# Side-chain replacements in a minibinder against B1L550

A loop histidine, followed by a leucine and a proline, marks this site on the target, the protein with UniProt accession B1L550. The site also includes a strand, other loops and a helical surface of mixed charged and nonpolar residues.

Target sequence: MRLPEELLERARDIHSEAPSHRIKLDRVGSFGLKVPVEFKGFLLLAEADVWVSLPEGRRGVDLSRQVEAIYELSNPPKDPFSLCREAAISLLEKLNYADSSGVSIRFDAPLQDGESLKYYGVEISSIASDEIINKIRVEILGMTACPCTAELIRAYKSSEIAATHTQRSLGILEVSTKAEHPDPDKLASIIERAMSSPLRTYTKRPDEGGLVIRSLSNARLAEDVVREMIHLFLEEFGHLPEDTHILAAVRSMESVHMHDIYAERSFSLDEIRKEISSH

Starting binder, 94 residues: GEIRVTVEIEKDGKRIRFEYRFTSPEELEKALKEIERIIRRKGADRVRITVEASSEEEAERLADELRELAERLGYDEIEVTREGNRFTVEAERE

Modelled complex:
Amino acid sequence: MRLPEELLERARDIHSEAPSHRIKLDRVGSFGLKVPVEFKGFLLLAEADVWVSLPEGRRGVDLSRQVEAIYELSNPPKDPFSLCREAAISLLEKLNYADSSGVSIRFDAPLQDGESLKYYGVEISSIASDEIINKIRVEILGMTACPCTAELIRAYKSSEIAATHTQRSLGILEVSTKAEHPDPDKLASIIERAMSSPLRTYTKRPDEGGLVIRSLSNARLAEDVVREMIHLFLEEFGHLPEDTHILAAVRSMESVHMHDIYAERSFSLDEIRKEISSH
Amino acid sequence: GEIRVTVEIEKDGKRIRFEYRFTSPEELEKALKEIERIIRRKGADRVRITVEASSEEEAERLADELRELAERLGYDEIEVTREGNRFTVEAERE
Repeated sequence: MRLPEELLERARDIHSEAPSHRIKLDRVGSFGLKVPVEFKGFLLLAEADVWVSLPEGRRGVDLSRQVEAIYELSNPPKDPFSLCREAAISLLEKLNYADSSGVSIRFDAPLQDGESLKYYGVEISSIASDEIINKIRVEILGMTACPCTAELIRAYKSSEIAATHTQRSLGILEVSTKAEHPDPDKLASIIERAMSSPLRTYTKRPDEGGLVIRSLSNARLAEDVVREMIHLFLEEFGHLPEDTHILAAVRSMESVHMHDIYAERSFSLDEIRKEISSH
Repeated sequence: GEIRVTVEIEKDGKRIRFEYRFTSPEELEKALKEIERIIRRKGADRVRITVEASSEEEAERLADELRELAERLGYDEIEVTREGNRFTVEAERE
């Protein structure tokens, strides 16, 4: 049933009224939207959140206009990064009473793995006000090999045994910048290269043996994985604005422990350059 | 070199500024298409695009491209200023 449009002339516009308590709100939005995106030729179903700020003098947000803003831009499906930035700007225009808007988009990104695919997690956001701040978080699993156990076994009397424990480790890079979102494949590559070896969707025994040998030859502490991520990040993305913020982290699911190990460093490009140049 | 693009768009007294930074020219074409879509949708009264190119020769070429972009978008007052590797395109209408 559709109500007559003429009723709009008689009804109060509740949203445009002043609230009884004049308190601004930071985020008022529609969360968990399903949006189609196109990424590297793949059509993916992503999850999106959209929001705006609400000034203390306005009672409510036109929530249908929020949903309209992102869906108009998602048909036909397009690059999720452009969608994210463009939707944040569109929200600010459509909801002109807001001081800021935000969009986040989450999806699993395909990555070529030999003759197969593997996937890594991506979450992006864009916050628009008088400027735009873009954030991307990439998470990908890799293999780490413990150097402490490897050294102990090497020192053992029958030093012909090359062994250590290996485990899956989750690598994380998160970047917040005034420039456009960094390429997620490059971030994923940085994480994988910092690990002892990448994970594969499947291997045949000769390839699996080579993977294990590589990981033993490249054994790394979780702390050094994080340091290597930072080093590789600076090589690839040192051109970003100096106030760009980065979080680099590893959560290692240690195969010999009942618990995980975690290492993390957050920094701005300006901060880390000063730190490195002081040595 | 590095290419830096800063865009400032104004509509009805409200201003938004955003930027791009890349080290390769292929990224520029994607960025210009995104900028065009944003400006066309917003219908901006004024646009300022500042580019720091990797060379003076590239700056001259890009300045011509951005002037043409502003003309395609329907701006009738377009001013281009250039200082070495850097140029600014300012466009307005009405």

All structures and outcomes here come from computation, with nothing measured in an assay. Replacements are always in the binder, and each mutant is made from and compared with the best design so far.

Mutant 1 has threonine in place of Arg21, on strand 2, and leucine in place of Lys42, on helix 1. Arg21 lies against target Ala179, His239 and Pro241, hydrogen-bonding to the His239 backbone and, through its own backbone, to target Glu180. Lys42 touches target Glu93. What the pair does is reduce predicted binding, and it is dropped. Leu42 adds target Ile89, but Thr21 keeps only a contact with His239, so the lost hydrogen bonds may be the cost.

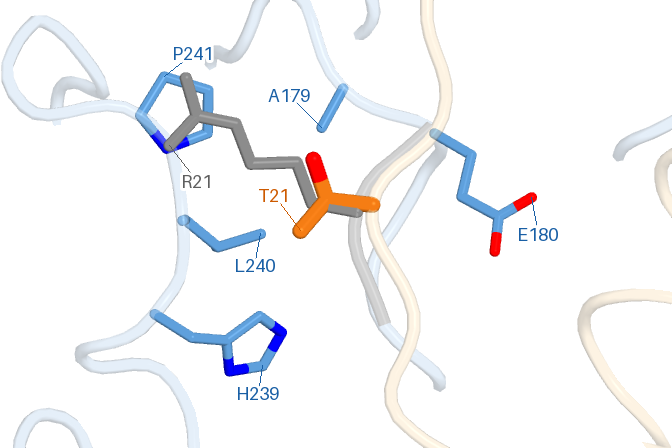
Threonine in place of Arg21, with the old side chain gray, the new one orange and target residues, including Glu180 and His239, blue. The close-ups each come from a single predicted structure, whose polar contacts are dashed; the description keeps to bonds found in a majority of the models.

Mutant 2 has valine in place of Phe22, on strand 2, and leucine in place of Arg41, on helix 1. Phe22 grazes target Glu180, while Arg41 touches target Leu73 and forms a salt bridge with Glu72. Put simply, this binder is predicted to stick far more tightly, and both replacements are kept. Val22 still only grazes Glu180, and Leu41 rests on target Leu73 and Glu86. A compact nonpolar side chain plausibly suits that patch, though neither replacement is tested alone.

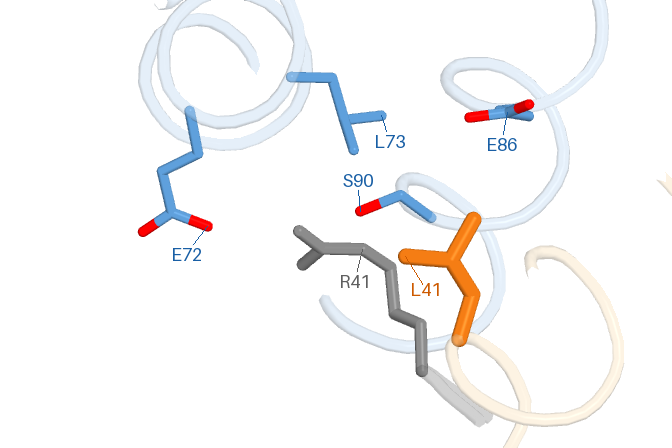
Leucine in place of Arg41, with target Glu72, Leu73, Glu86 and Ser90.

Mutant 3 has phenylalanine in place of both Glu19 and Val22, on strand 2, and methionine in place of Leu41. On the target, Glu19 touches Lys178 and Ala179, Val22 skims Glu180, and Leu41 meets Leu73 and Glu86. The predicted binding outlook is strongly negative, and the set is discarded. The binder cannot be placed reliably, leaving no contacts to explain why.

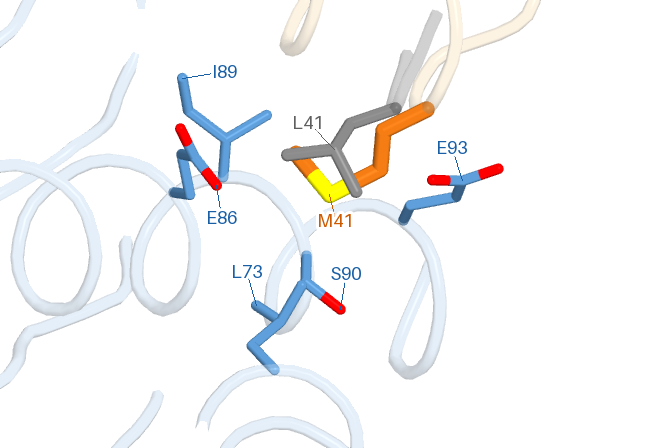
Methionine in place of Leu41, with target Leu73, Glu86, Ile89, Ser90 and Glu93.

Mutant 4 has methionine in place of Glu19, which touches target Lys178 and Ala179, and phenylalanine in place of Lys42, which forms a salt bridge with target Glu93. Modelled binding is greatly diminished, and the pair is set aside. No dependable arrangement of the complex emerges, so the cause is unclear.

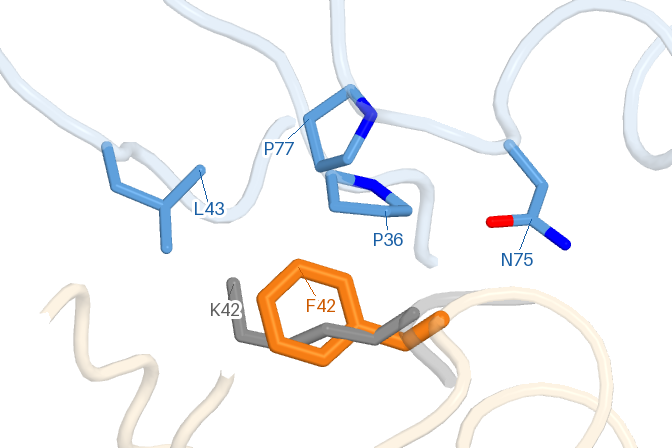
Phenylalanine in place of Lys42, with the old binder overlaid on the new pose near target Pro36, Leu43, Asn75 and Pro77.

Mutant 5 has leucine in place of Arg21, which touches target Ala179 and Pro241 and hydrogen-bonds to Glu180 and His239. The complex is predicted to bind less tightly than the best design so far, so arginine stays. Leu21 touches target Ala179, His239, Leu240 and Pro241, and binder Glu2 gains a hydrogen bond to His239. These gains apparently do not repay the loss of both hydrogen bonds at position 21.

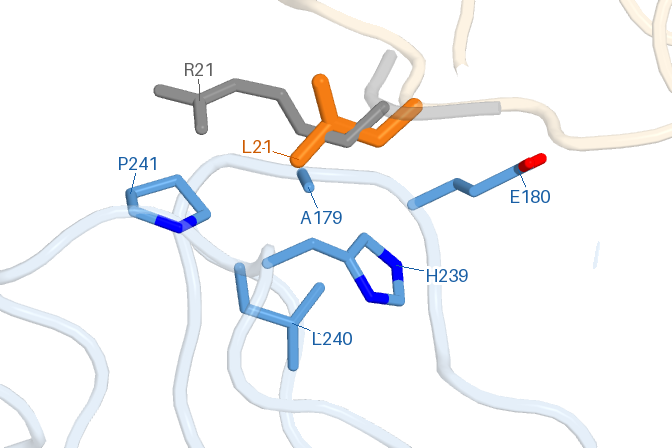
Leucine in place of Arg21, with target Ala179, Glu180 and His239 to Pro241.

Mutant 6 has arginine in place of Lys14, on strand 2, and phenylalanine in place of Lys42. Lys14 hydrogen-bonds to the backbone of target Asn96, and Lys42 pairs with target Glu93. The replacements are expected to raise affinity, and both carry forward. Arg14 touches target Leu92 and bonds to the backbones of Asn96 and Ala98, while Phe42 covers target Ile89 and Glu93. Arginine's extra hydrogen-bond donors, the ring's nonpolar surface or both may outweigh the lost salt bridge.

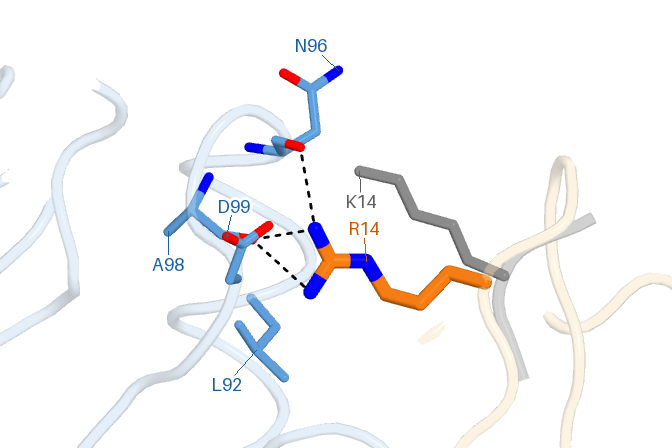
Arginine in place of Lys14, with target Leu92, Asn96, Ala98 and Asp99.

Mutant 7 has tryptophan in place of Phe42, which sits on target Ile89 and Glu93. This basically leaves predicted binding as it was, so phenylalanine stays. The larger ring also reaches target Leu92, but binder Arg14 loses that contact. With other contacts shifting too, gains and losses seem to cancel.

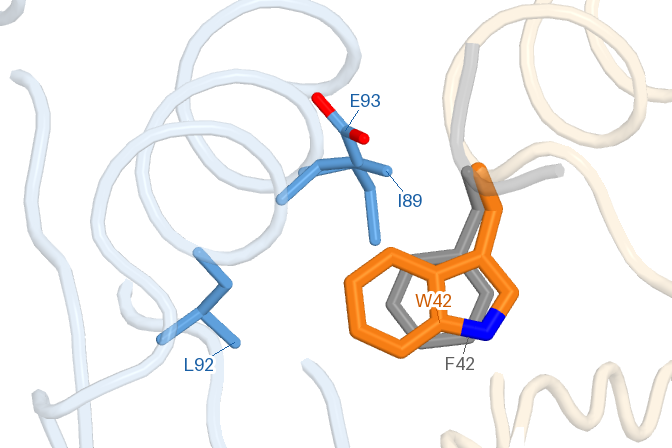
Tryptophan in place of Phe42, with target Ile89, Leu92 and Glu93.

Mutant 8 has valine in place of Arg21, the partner of target Ala179, Glu180, His239 and Pro241, and phenylalanine in place of Leu66, a helix 2 residue without lasting target contact. This binder is predicted to stick less tightly and is dropped. Val21 touches His239 and Pro241 and keeps the Glu180 bond, but not the His239 bond. Binder Glu19 also loses its backbone pairing with Glu180. These losses, or added bulk within the binder, could be responsible.

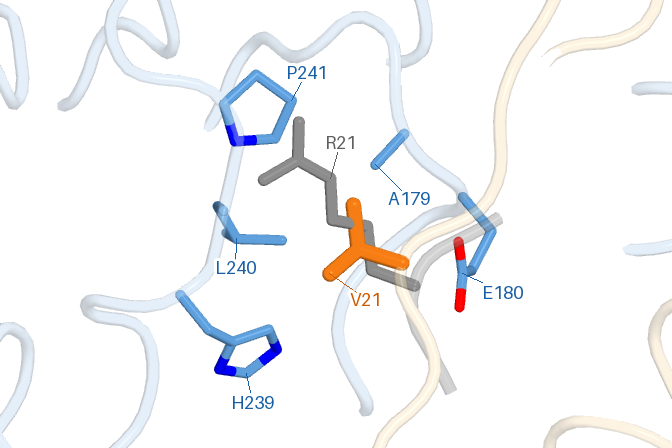
Valine in place of Arg21, with target Ala179, Glu180 and His239 to Pro241.

Mutant 9 has tyrosine in place of Arg17, on strand 2, which pairs backbone to backbone with target Asp130 and Ile132. The computed binding outlook is sharply negative, and arginine is retained. The binder finds no well-defined position. Backbone bonds alone do not explain this, since tyrosine could make them too.

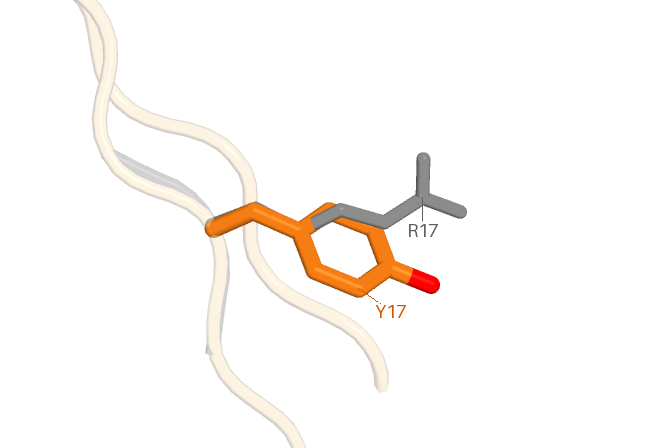
Tyrosine in place of Arg17, with the old binder overlaid on the new pose and no target residue near enough to draw.

Mutant 10 has methionine in place of Glu19, valine in place of Arg21 and valine in place of Thr50. Between them, Glu19 and Arg21 engage target Lys178 to Glu180, His239 and Pro241, while Thr50, on strand 3, makes no consistent contact. Predicted binding is slightly enhanced, and all three are kept. Met19 loses the Glu180 backbone pairing but touches Lys178, Ala179 and Pro241. Val21 touches Ala179 and His239 and bonds to Glu180, and binder Arg4 now bonds to the His239 backbone. Met19 and Val21 each appeared in a losing mutant, so their effects probably depend on the accompanying replacements.

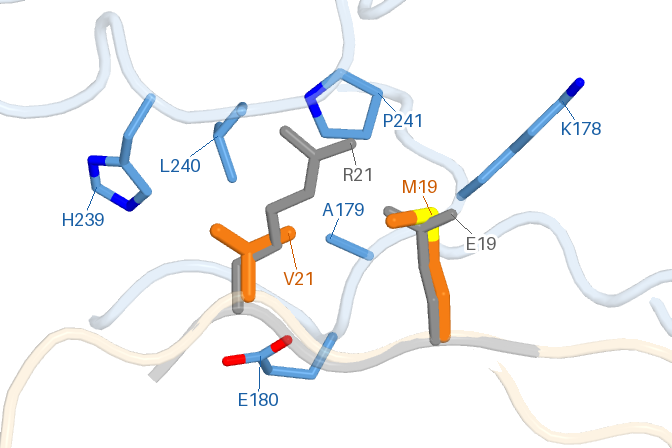
Valine in place of Arg21 and methionine in place of Glu19, with target Lys178 to Glu180 and His239 to Pro241.

Mutant 11 has lysine in place of Glu27, on helix 1, which brushes target Lys186, and isoleucine in place of Val47, on strand 3, which has no regular target partner. The modelled complex binds about as tightly as the best design so far, and neither is adopted. Lys27 brings a like charge near Lys186 and binder Arg4 loses its hydrogen bond, perhaps offset by a salt bridge from binder Lys30 to target Asp79.

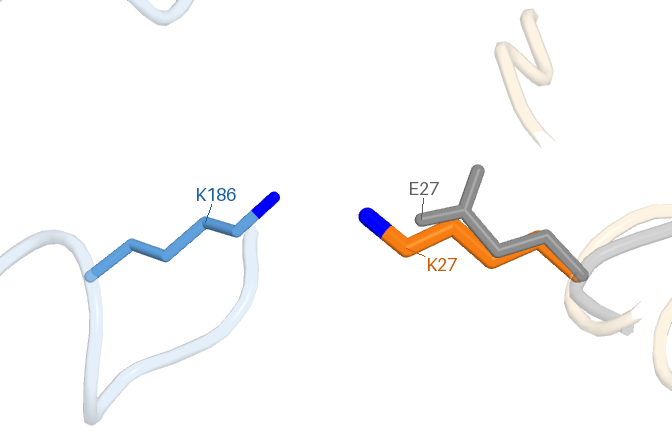
Lysine in place of Glu27, with target Lys186.

Mutant 12 has tyrosine in place of Ala31, a helix 1 residue without stable target contact. It is expected to leave affinity about the same and is not kept. Tyr31 reaches target Glu180 as binder Tyr20 loses it, suggesting that contacts are merely exchanged.

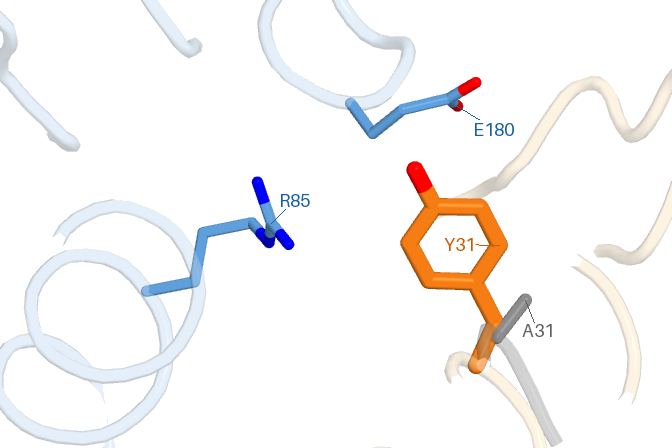
Tyrosine in place of Ala31, with target Arg85 and Glu180.

Mutant 13 has asparagine in place of both Lys11 (strand 1) and Glu34 (helix 1), and methionine in place of Ile16 (strand 2). On the target, Lys11 forms a salt bridge with Glu93, Ile16 touches Ile132, and Glu34 bonds to Ser82 and pairs with Arg85. What the set does is greatly reduce predicted binding, and it is rejected. The binder sits differently, with Met16 on target Ile89 and Glu93 and Asn34 by target Leu92 and Asn96. The two lost salt bridges may have helped fix its position.

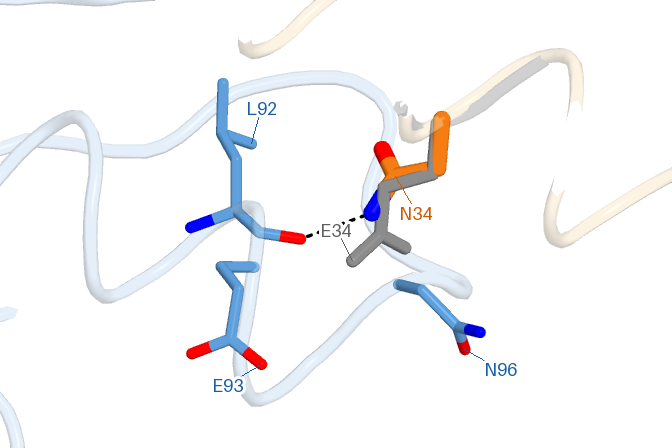
Asparagine in place of Glu34, with the old binder overlaid on the new pose near target Leu92, Glu93 and Asn96.

Mutant 14 has valine in place of Thr6 and arginine in place of Lys11, both on strand 1. Thr6 has no persistent contact, and Lys11 pairs with target Glu93. Put simply, the binder is predicted to stick much as before, and neither is retained. Arg11 preserves the salt bridge, so either positive side chain seems to serve.

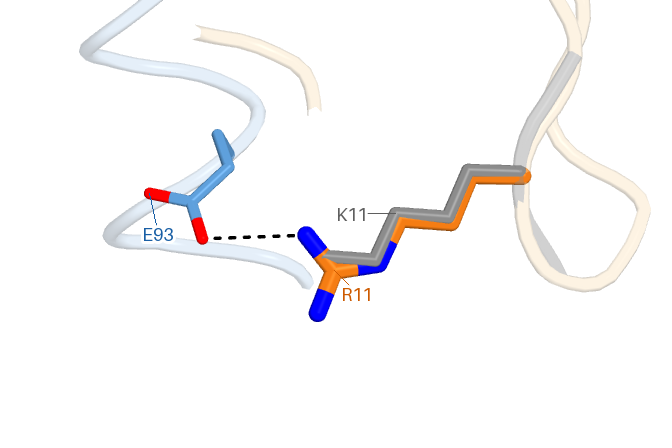
Arginine in place of Lys11, with target Glu93.

Mutant 15 has valine in place of Thr6, which lacks a steady partner, and tryptophan in place of Phe42, which covers target Ile89 and Glu93. The predicted binding outlook is neutral, and the pair is left out. Trp42 again gains target Leu92 as binder Arg14 loses it, probably an even trade, and a new bond from Arg14 to the target's Asp99 backbone brings no evident benefit.

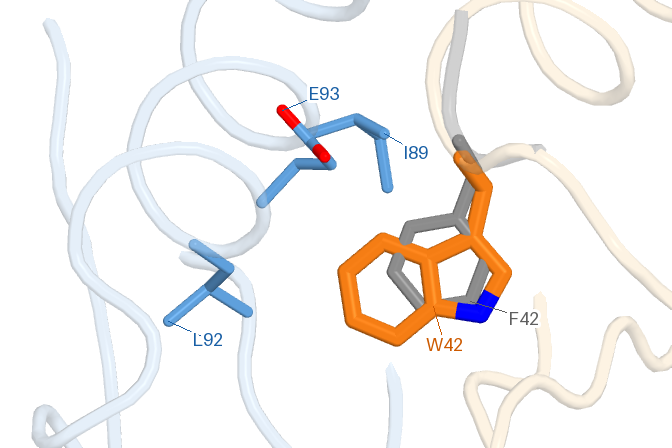
Tryptophan in place of Phe42, with target Ile89, Leu92 and Glu93.

The overall best is mutant 10, which has a confidently modelled interface and is predicted to bind far better than the start. It carries Arg14, Met19, Val21, Val22, Leu41, Phe42 and Val50.

Final sequence: GEIRVTVEIEKDGRRIRFMYVVTSPEELEKALKEIERIIRLFGADRVRIVVEASSEEEAERLADELRELAERLGYDEIEVTREGNRFTVEAERE

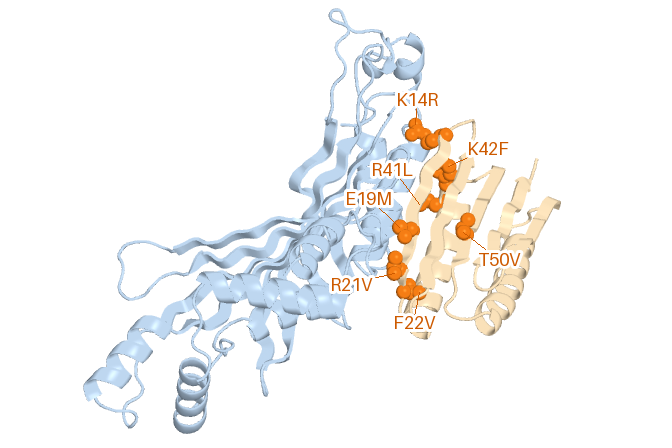
The final complex, with the target pale blue, the binder pale orange and side chains that differ from the start as orange spheres.

The predictions favor a binder that presents a strand and a helix together. On the strand, they favor Arg14 reaching the target's Asn96 loop, nonpolar Ile16 and Phe18 against target Ile132, and Arg17 pairing with the target backbone. Nonpolar Met19 and Val21 suit the loops around target Ala179 and His239, though their small gain appears only together and with Val50. On the helix, they favor Leu41 (introduced with Val22) and an aromatic residue at 42, over target Leu73 and Ile89. The favored designs also keep complementary charges: binder Lys11, Glu34 and Arg37 opposite target Glu93, Arg85 and Glu86. The predictions argue against tyrosine at 17, leucine alone at 21, and the sets that pair a nonpolar residue at 19 with Arg21 or remove the charges at 11 and 34. Extra bulk at 31 or 42 brings no predicted gain.